Designing a nanobody against a bacterial DinB family protein

The target was a bacterial DinB family protein: MGISASTRTRLATQLDALAVILDGGNAGLAEIRPADGGWSAKENVAHLARHAHVFLERLERLLREERPNLGTYHPEQDPEWPSWRSLSLDEALRRLRSARARLIARVDTLSDEQARRVGIHPVLGEMNVGRWLEFFLLHEAHHLYFTMRRLGQARQSPR

The starting nanobody, numbered sequentially along its chain, was: QVQLQESGGGLVQPGGSLRLSCAASGSISNLIVMGWYRQAPGKQREQVATIFIFGSLNYADSVKGRFTISRDNAKNTVYLQMNSLKPEDTAVYYCNALVFKEDADEEPSWGQGTQVTVSS

In silico complex, binder last:
Amino acid sequence: MGISASTRTRLATQLDALAVILDGGNAGLAEIRPADGGWSAKENVAHLARHAHVFLERLERLLREERPNLGTYHPEQDPEWPSWRSLSLDEALRRLRSARARLIARVDTLSDEQARRVGIHPVLGEMNVGRWLEFFLLHEAHHLYFTMRRLGQARQSPR
Amino acid sequence: QVQLQESGGGLVQPGGSLRLSCAASGSISNLIVMGWYRQAPGKQREQVATIFIFGSLNYADSVKGRFTISRDNAKNTVYLQMNSLKPEDTAVYYCNALVFKEDADEEPSWGQGTQVTVSS
């Protein structure tokens, strides 16, 4: 079984939500960090951009290696994260869209044999390429939600 | 954080059945997956069954057709119905919940484990 039409459709369209999330004056609030020390909306977008590049590397390992142990990604342990965290919103969006185009192109070339290859997640266990893509999309959707929440919180910030 | 309370383990004869329960409480609003894992003496922990918040299920090949995972959303509880038990199923069974965190990707929470022993 190859990659499902549902997975391909969400891969192609899920980031369209950012146009709605960042509409109007919301983009101007993106740098505001919450008082609790969490990420700003812009930092969530930067994380998505960096995570997409990490996932592209995971996908190539799935295709190259036999049952690789892919680990969990931890931004605080990623030596690249500080430079990504400091990106402007516009640059983070450019990198995110660029990585998405690369991911779609790579997925479009997968054979059924390649789609059956598996890698090990330390918690979820053995997953084939399709399930790795589903987890990637779920993680992305979650951070799209956090981006929206941080913009809402920033609109409510007292002066 | 997420707190997990397992129950239902015990001693059973081959061919018998057990039903494991795992109740989740605490910070469960970002819960995405719950599941059962097991670890036999001297072996690595292995996935047994998982259930995504959207209802999608995944089973280890060794338990397909014998084990069923289900969820009661009102109680935030997952169950593992284990039928046709074999000595090879003897292990400590752990409940797991996976949540997404904003400033880290995913974070697992684990239960304390419940012993399942299948012996004649």

All structures and effects on binding described here were predicted by a model, not measured in a laboratory.

1. The first step put leucine in place of Asp103, in the binder's CDR3. The calculation favored it, and it was kept. The starting design had no reliable pose, whereas Leu103 now rested against target Trp39 and Glu76. Removing a negative charge near that glutamate may have helped.

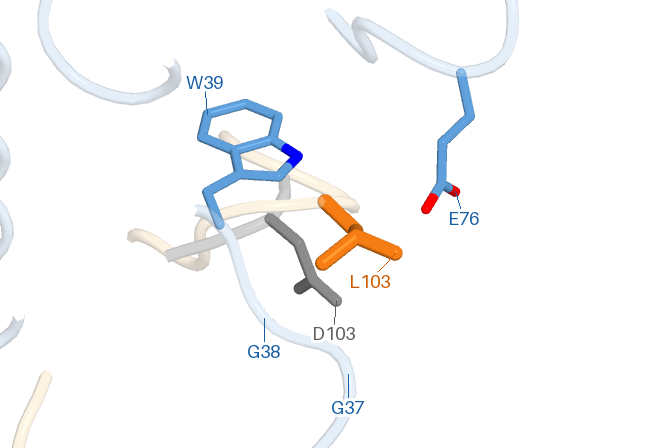
Leucine (new, orange) in place of Asp103 (old, gray), with target residues including Trp39 and Glu76 in blue. Throughout, dashed lines are the polar contacts of just the one model drawn; the discussion ignores those that don't recur across predictions.

2. Next came valine in place of Ile32 and tyrosine in place of Val33, both in CDR1, with proline in place of Leu103. The combination was favored and carried forward. Val32 kept the contact with target Leu138, and Pro103 those with Trp39 and Glu76, while Tyr33 reached beyond target Leu124 to Phe135 and Leu138. Binder Glu102 lost a hydrogen bond to Trp39's backbone. No single change could be credited.

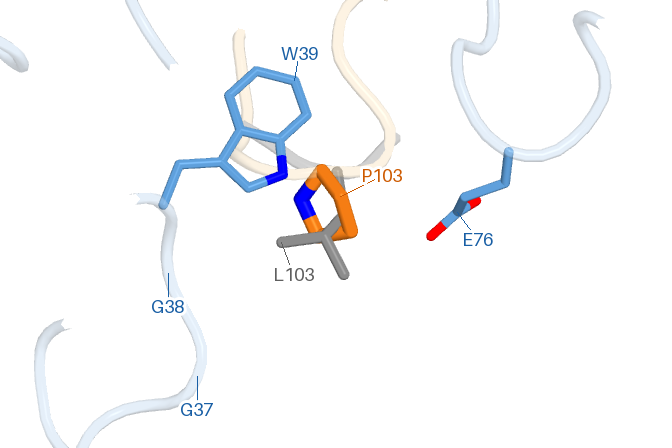
Proline in place of Leu103, beside target Trp39 and Glu76.

3. In CDR2, serine in place of Phe54 and threonine in place of Ser56 left the calculation indifferent, so neither was kept. Position 54 stopped packing against target Leu138, and position 56 lost its hydrogen bond to target Arg131. Those contacts seemed dispensable here.

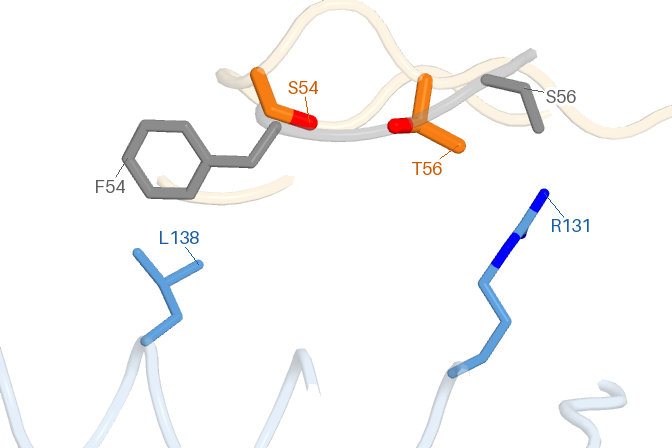
Serine in place of Phe54 and threonine in place of Ser56, with target Arg131 and Leu138.

4. Threonine in place of Asp105, in CDR3, was disfavored and dropped. The aspartate had hydrogen-bonded to target His47, His139 and His143, while threonine kept only a contact with Pro75. A carboxylate probably suited this histidine cluster better than a lone hydroxyl.

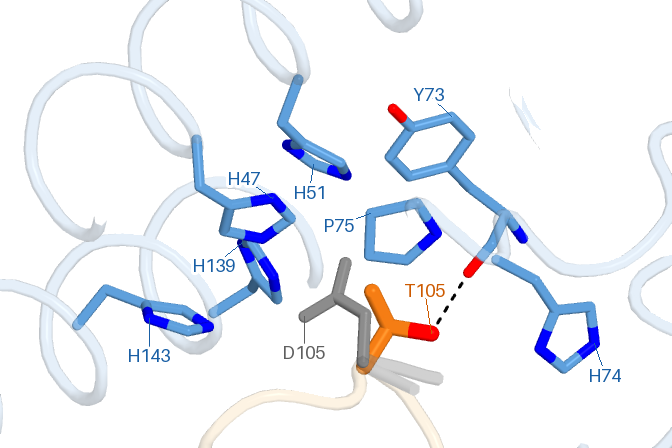
Threonine in place of Asp105, with target His47, Pro75, His139 and His143.

5. Alanine in place of Tyr33, with glycine in place of Lys101 in CDR3, was favored, giving a new best design so far. Ala33 merely grazed target Leu124, giving up the tyrosine's packing, and Gly101 brushed target His143 where lysine had held no contact. Binder Asn30 gained target His142 and binder Phe52 gained Met127, though binder Leu98 lost Phe135. Bulk at position 33 appeared unnecessary, but the contacts did not clearly explain the gain.

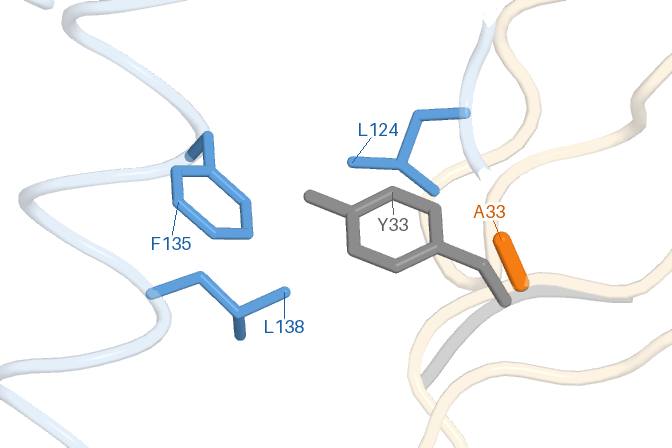
Alanine in place of Tyr33, near target Leu124, Phe135 and Leu138.

6. With threonine in place of Asn58, in CDR2, the prediction hardly moved, and asparagine stayed. A hydrogen bond to the backbone of target Glu126 gave way to a light touch on Arg131, suggesting that this bond mattered little.

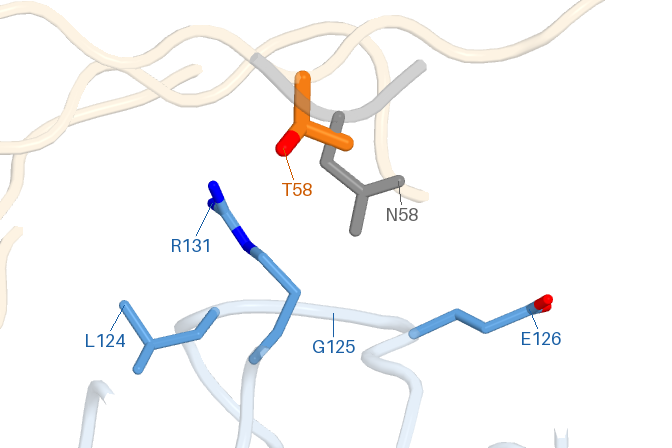
Threonine in place of Asn58, near target Glu126 and Arg131.

7. This step put valine in place of Phe100 and leucine in place of Glu107, both in CDR3. The calculation favored the pair, and both were kept. Val100 retained target His139 and His142, added His143, and left Phe135 and Leu138. Binder Leu98 regained Phe135, perhaps because the smaller neighbor made room. Position 107 made no lasting contact either way, although losing its charge could also have mattered.

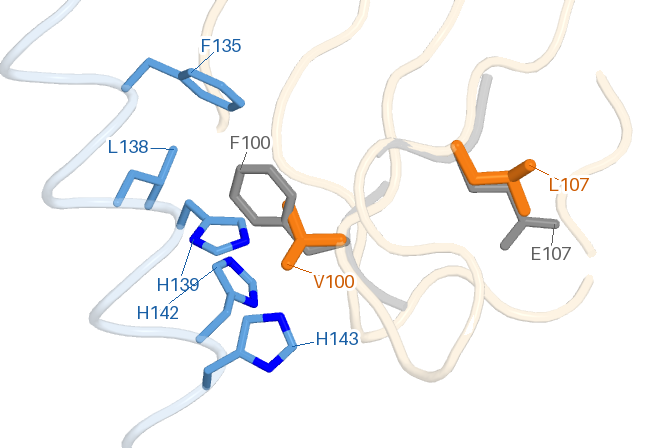
Valine in place of Phe100 and leucine in place of Glu107, with target Phe135, His139, His142 and His143.

8. Tyrosine in place of Phe54, with leucine in place of Asp105, was strongly disfavored and discarded. The model could no longer place the binder reliably. Phe54 had lain against target Leu138, and Asp105 had bonded to the histidine cluster. Leucine's side chain offered no such bonds, making it the likelier cause, though the tyrosine was never tested alone.

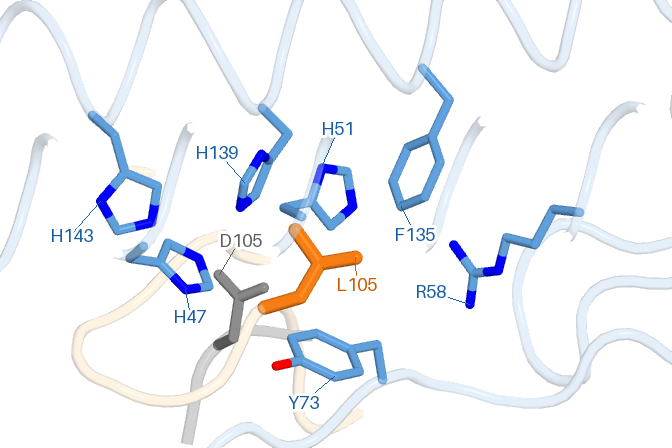
Leucine in place of Asp105, with target His47, His139 and His143.

9. Valine in place of Asn58, phenylalanine in place of Val100 and valine in place of Ala104 were together disfavored and set aside. Position 58 lost its bond to target Glu126, and position 104, in CDR3, exchanged a backbone hydrogen bond to target His74 for packing. As Phe100 returned to target Phe135, binder Leu98 again lost it, consistent with competition for that surface.

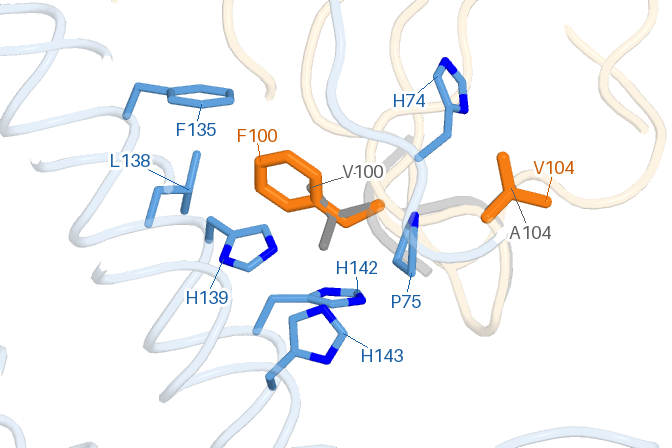
Phenylalanine in place of Val100 and valine in place of Ala104, with target His74, Phe135 and His139.

10. Valine in place of Ile53, in CDR2, made essentially no difference to the calculation and was not kept. Valine packed against target Leu138 where isoleucine had made no consistent contact, so extra packing there apparently added little.

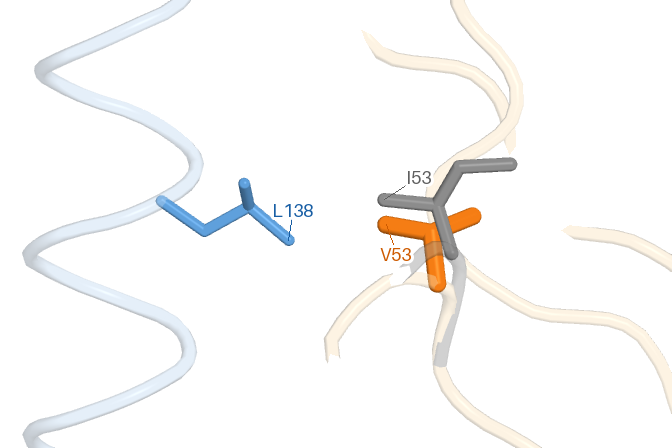
Valine in place of Ile53, beside target Leu138.

11. CDR3 then received histidine in place of Asn96 and leucine in place of Ala104. The calculation disfavored the pair, and both were dropped. His96 still bonded to the backbone of target Val123, and Leu104's backbone to target His74. However, binder Glu106 lost its backbone pairing with target Tyr73, possibly because added bulk shifted the loop.

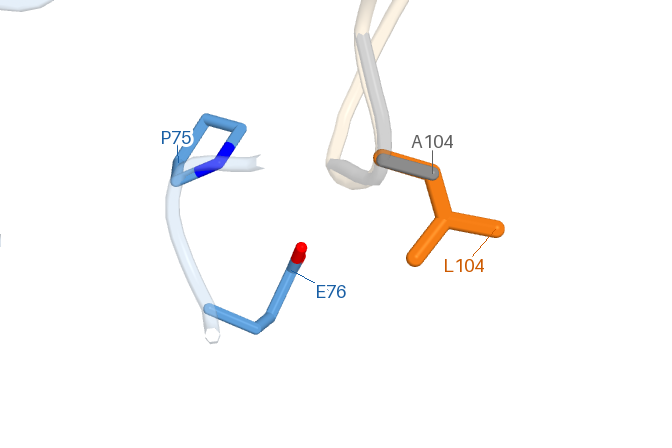
Leucine in place of Ala104, near target Pro75 and Glu76.

12. Aspartate in place of Asn96 was heavily disfavored, so asparagine remained. No dependable pose emerged. Asn96 had hydrogen-bonded to the backbone of target Val123, as had histidine. Both could donate a hydrogen bond, whereas a charged aspartate could not, which plausibly explained the loss.

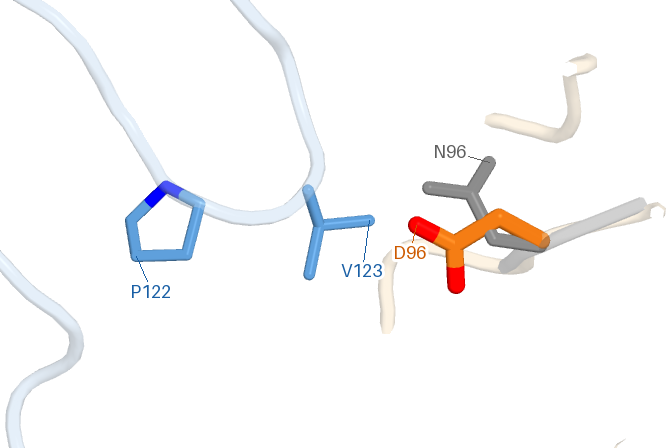
Aspartate in place of Asn96, laid onto the earlier design's pose beside target Pro122 and Val123.

13. Leucine in place of Val32 came with proline in place of Ala97, in CDR3. The calculation disfavored this by a wide margin, and neither was retained. Val32 had fitted against target Leu138 and His142, and Ala97 had grazed Val123, but now the pose was uncertain. Crowding by leucine or backbone strain from proline could have been responsible.

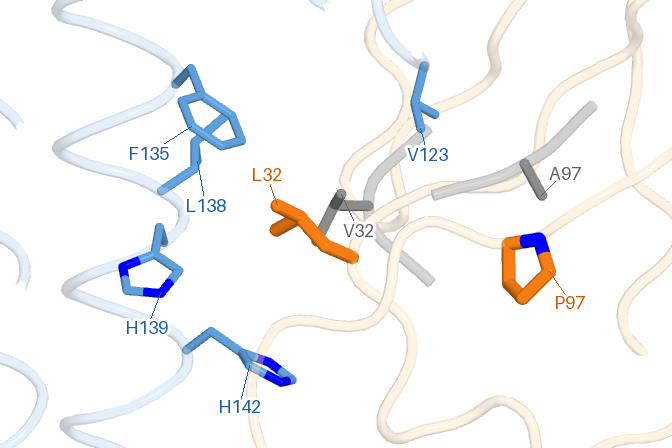
Leucine in place of Val32 and proline in place of Ala97, with target Val123, Leu138 and His142.

14. Glutamine in place of Leu31, in CDR1, was disfavored and left behind. Both residues only skimmed target His142, so local contacts offered no explanation. Farther away, the backbone bond to target His74 passed from binder Ala104 to Asp105, and binder Glu106 lost its backbone pairing with Tyr73.

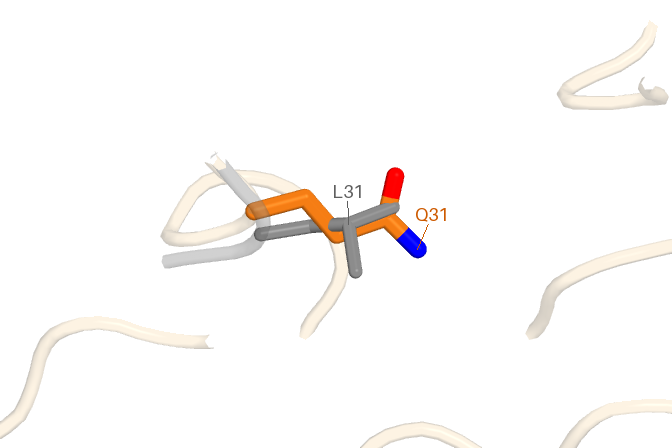
Glutamine in place of Leu31, with no target residue near enough to draw.

15. Histidine in place of Glu106, in CDR3, was sharply disfavored and rejected. The glutamate had formed a salt bridge with target Arg58 and hydrogen bonds with His51, His121 and the Tyr73 backbone. Histidine lost these, and its new bond to target His139 evidently did not compensate. This site seemed to need a carboxylate.

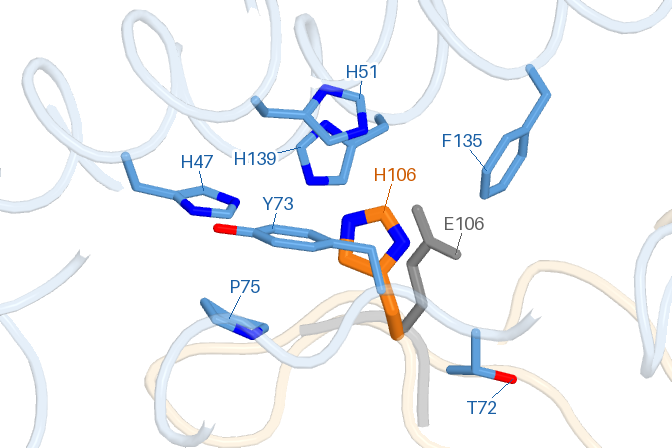
Histidine in place of Glu106, among target His51, Tyr73, Phe135 and His139.

16. Proline in place of Leu57, in CDR2, was favored by the calculation and kept. A backbone hydrogen bond to target Arg131 faded to a slight touch, and binder Val100 lost His143. However, binder Thr50 gained a bond to the backbone of target Leu124, and binder Phe52 settled against Arg131 and Phe135. Proline may have held the loop in a shape that suited these neighbors.

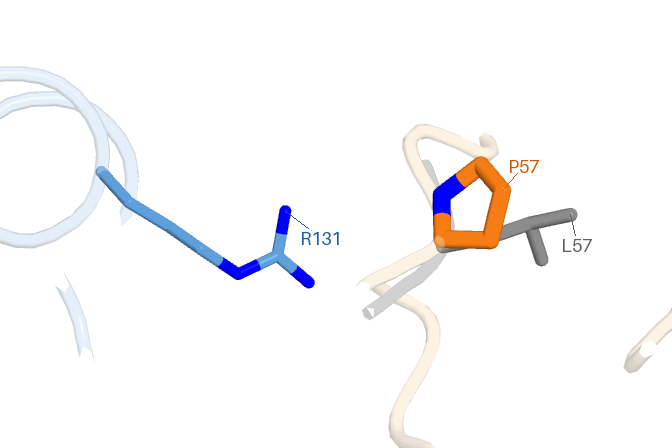
Proline in place of Leu57, beside target Arg131.

That step gave the best design overall, strongly favored over the start and with a confidently predicted interface. It carried Val32, Ala33, Pro57, Val100, Gly101, Pro103 and Leu107: QVQLQESGGGLVQPGGSLRLSCAASGSISNLVAMGWYRQAPGKQREQVATIFIFGSPNYADSVKGRFTISRDNAKNTVYLQMNSLKPEDTAVYYCNALVVGEPADELPSWGQGTQVTVSS

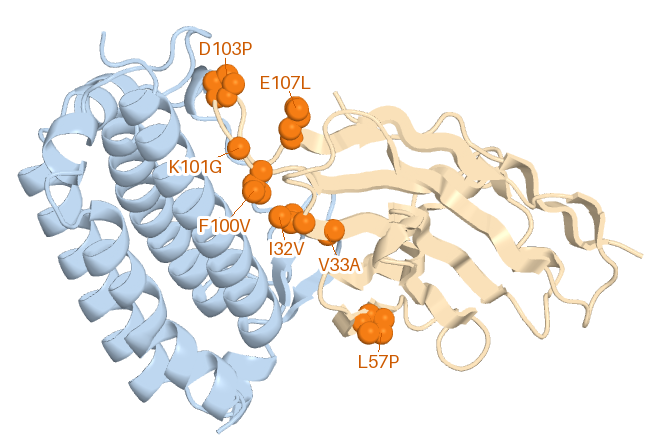
The final complex, with the target pale blue, the binder pale orange and side chains differing from the start as orange spheres.

Above all, the predictions favored two acidic side chains in the binder's CDR3: Asp105 for target His47, His139 and His143, and Glu106 for target His51, Arg58 and His121. Along the target's backbone from Pro122 to Glu126, they favored hydrogen-bonding partners, supplied by binder Asn96, Tyr37, Gln47 and Thr50.

They also favored hydrophobic packing by binder Val32, Phe52, Leu98 and Val100 across target Leu124 and the helix from Phe135 to His142, a nonpolar residue at binder position 103 beside target Trp39, and proline at binder position 57. They argued against replacing either acid or putting aspartate at 96 or glutamine at 31. Less certainly, since these came with other changes, they argued against greater bulk at 32, 100 or 104 and proline at 97.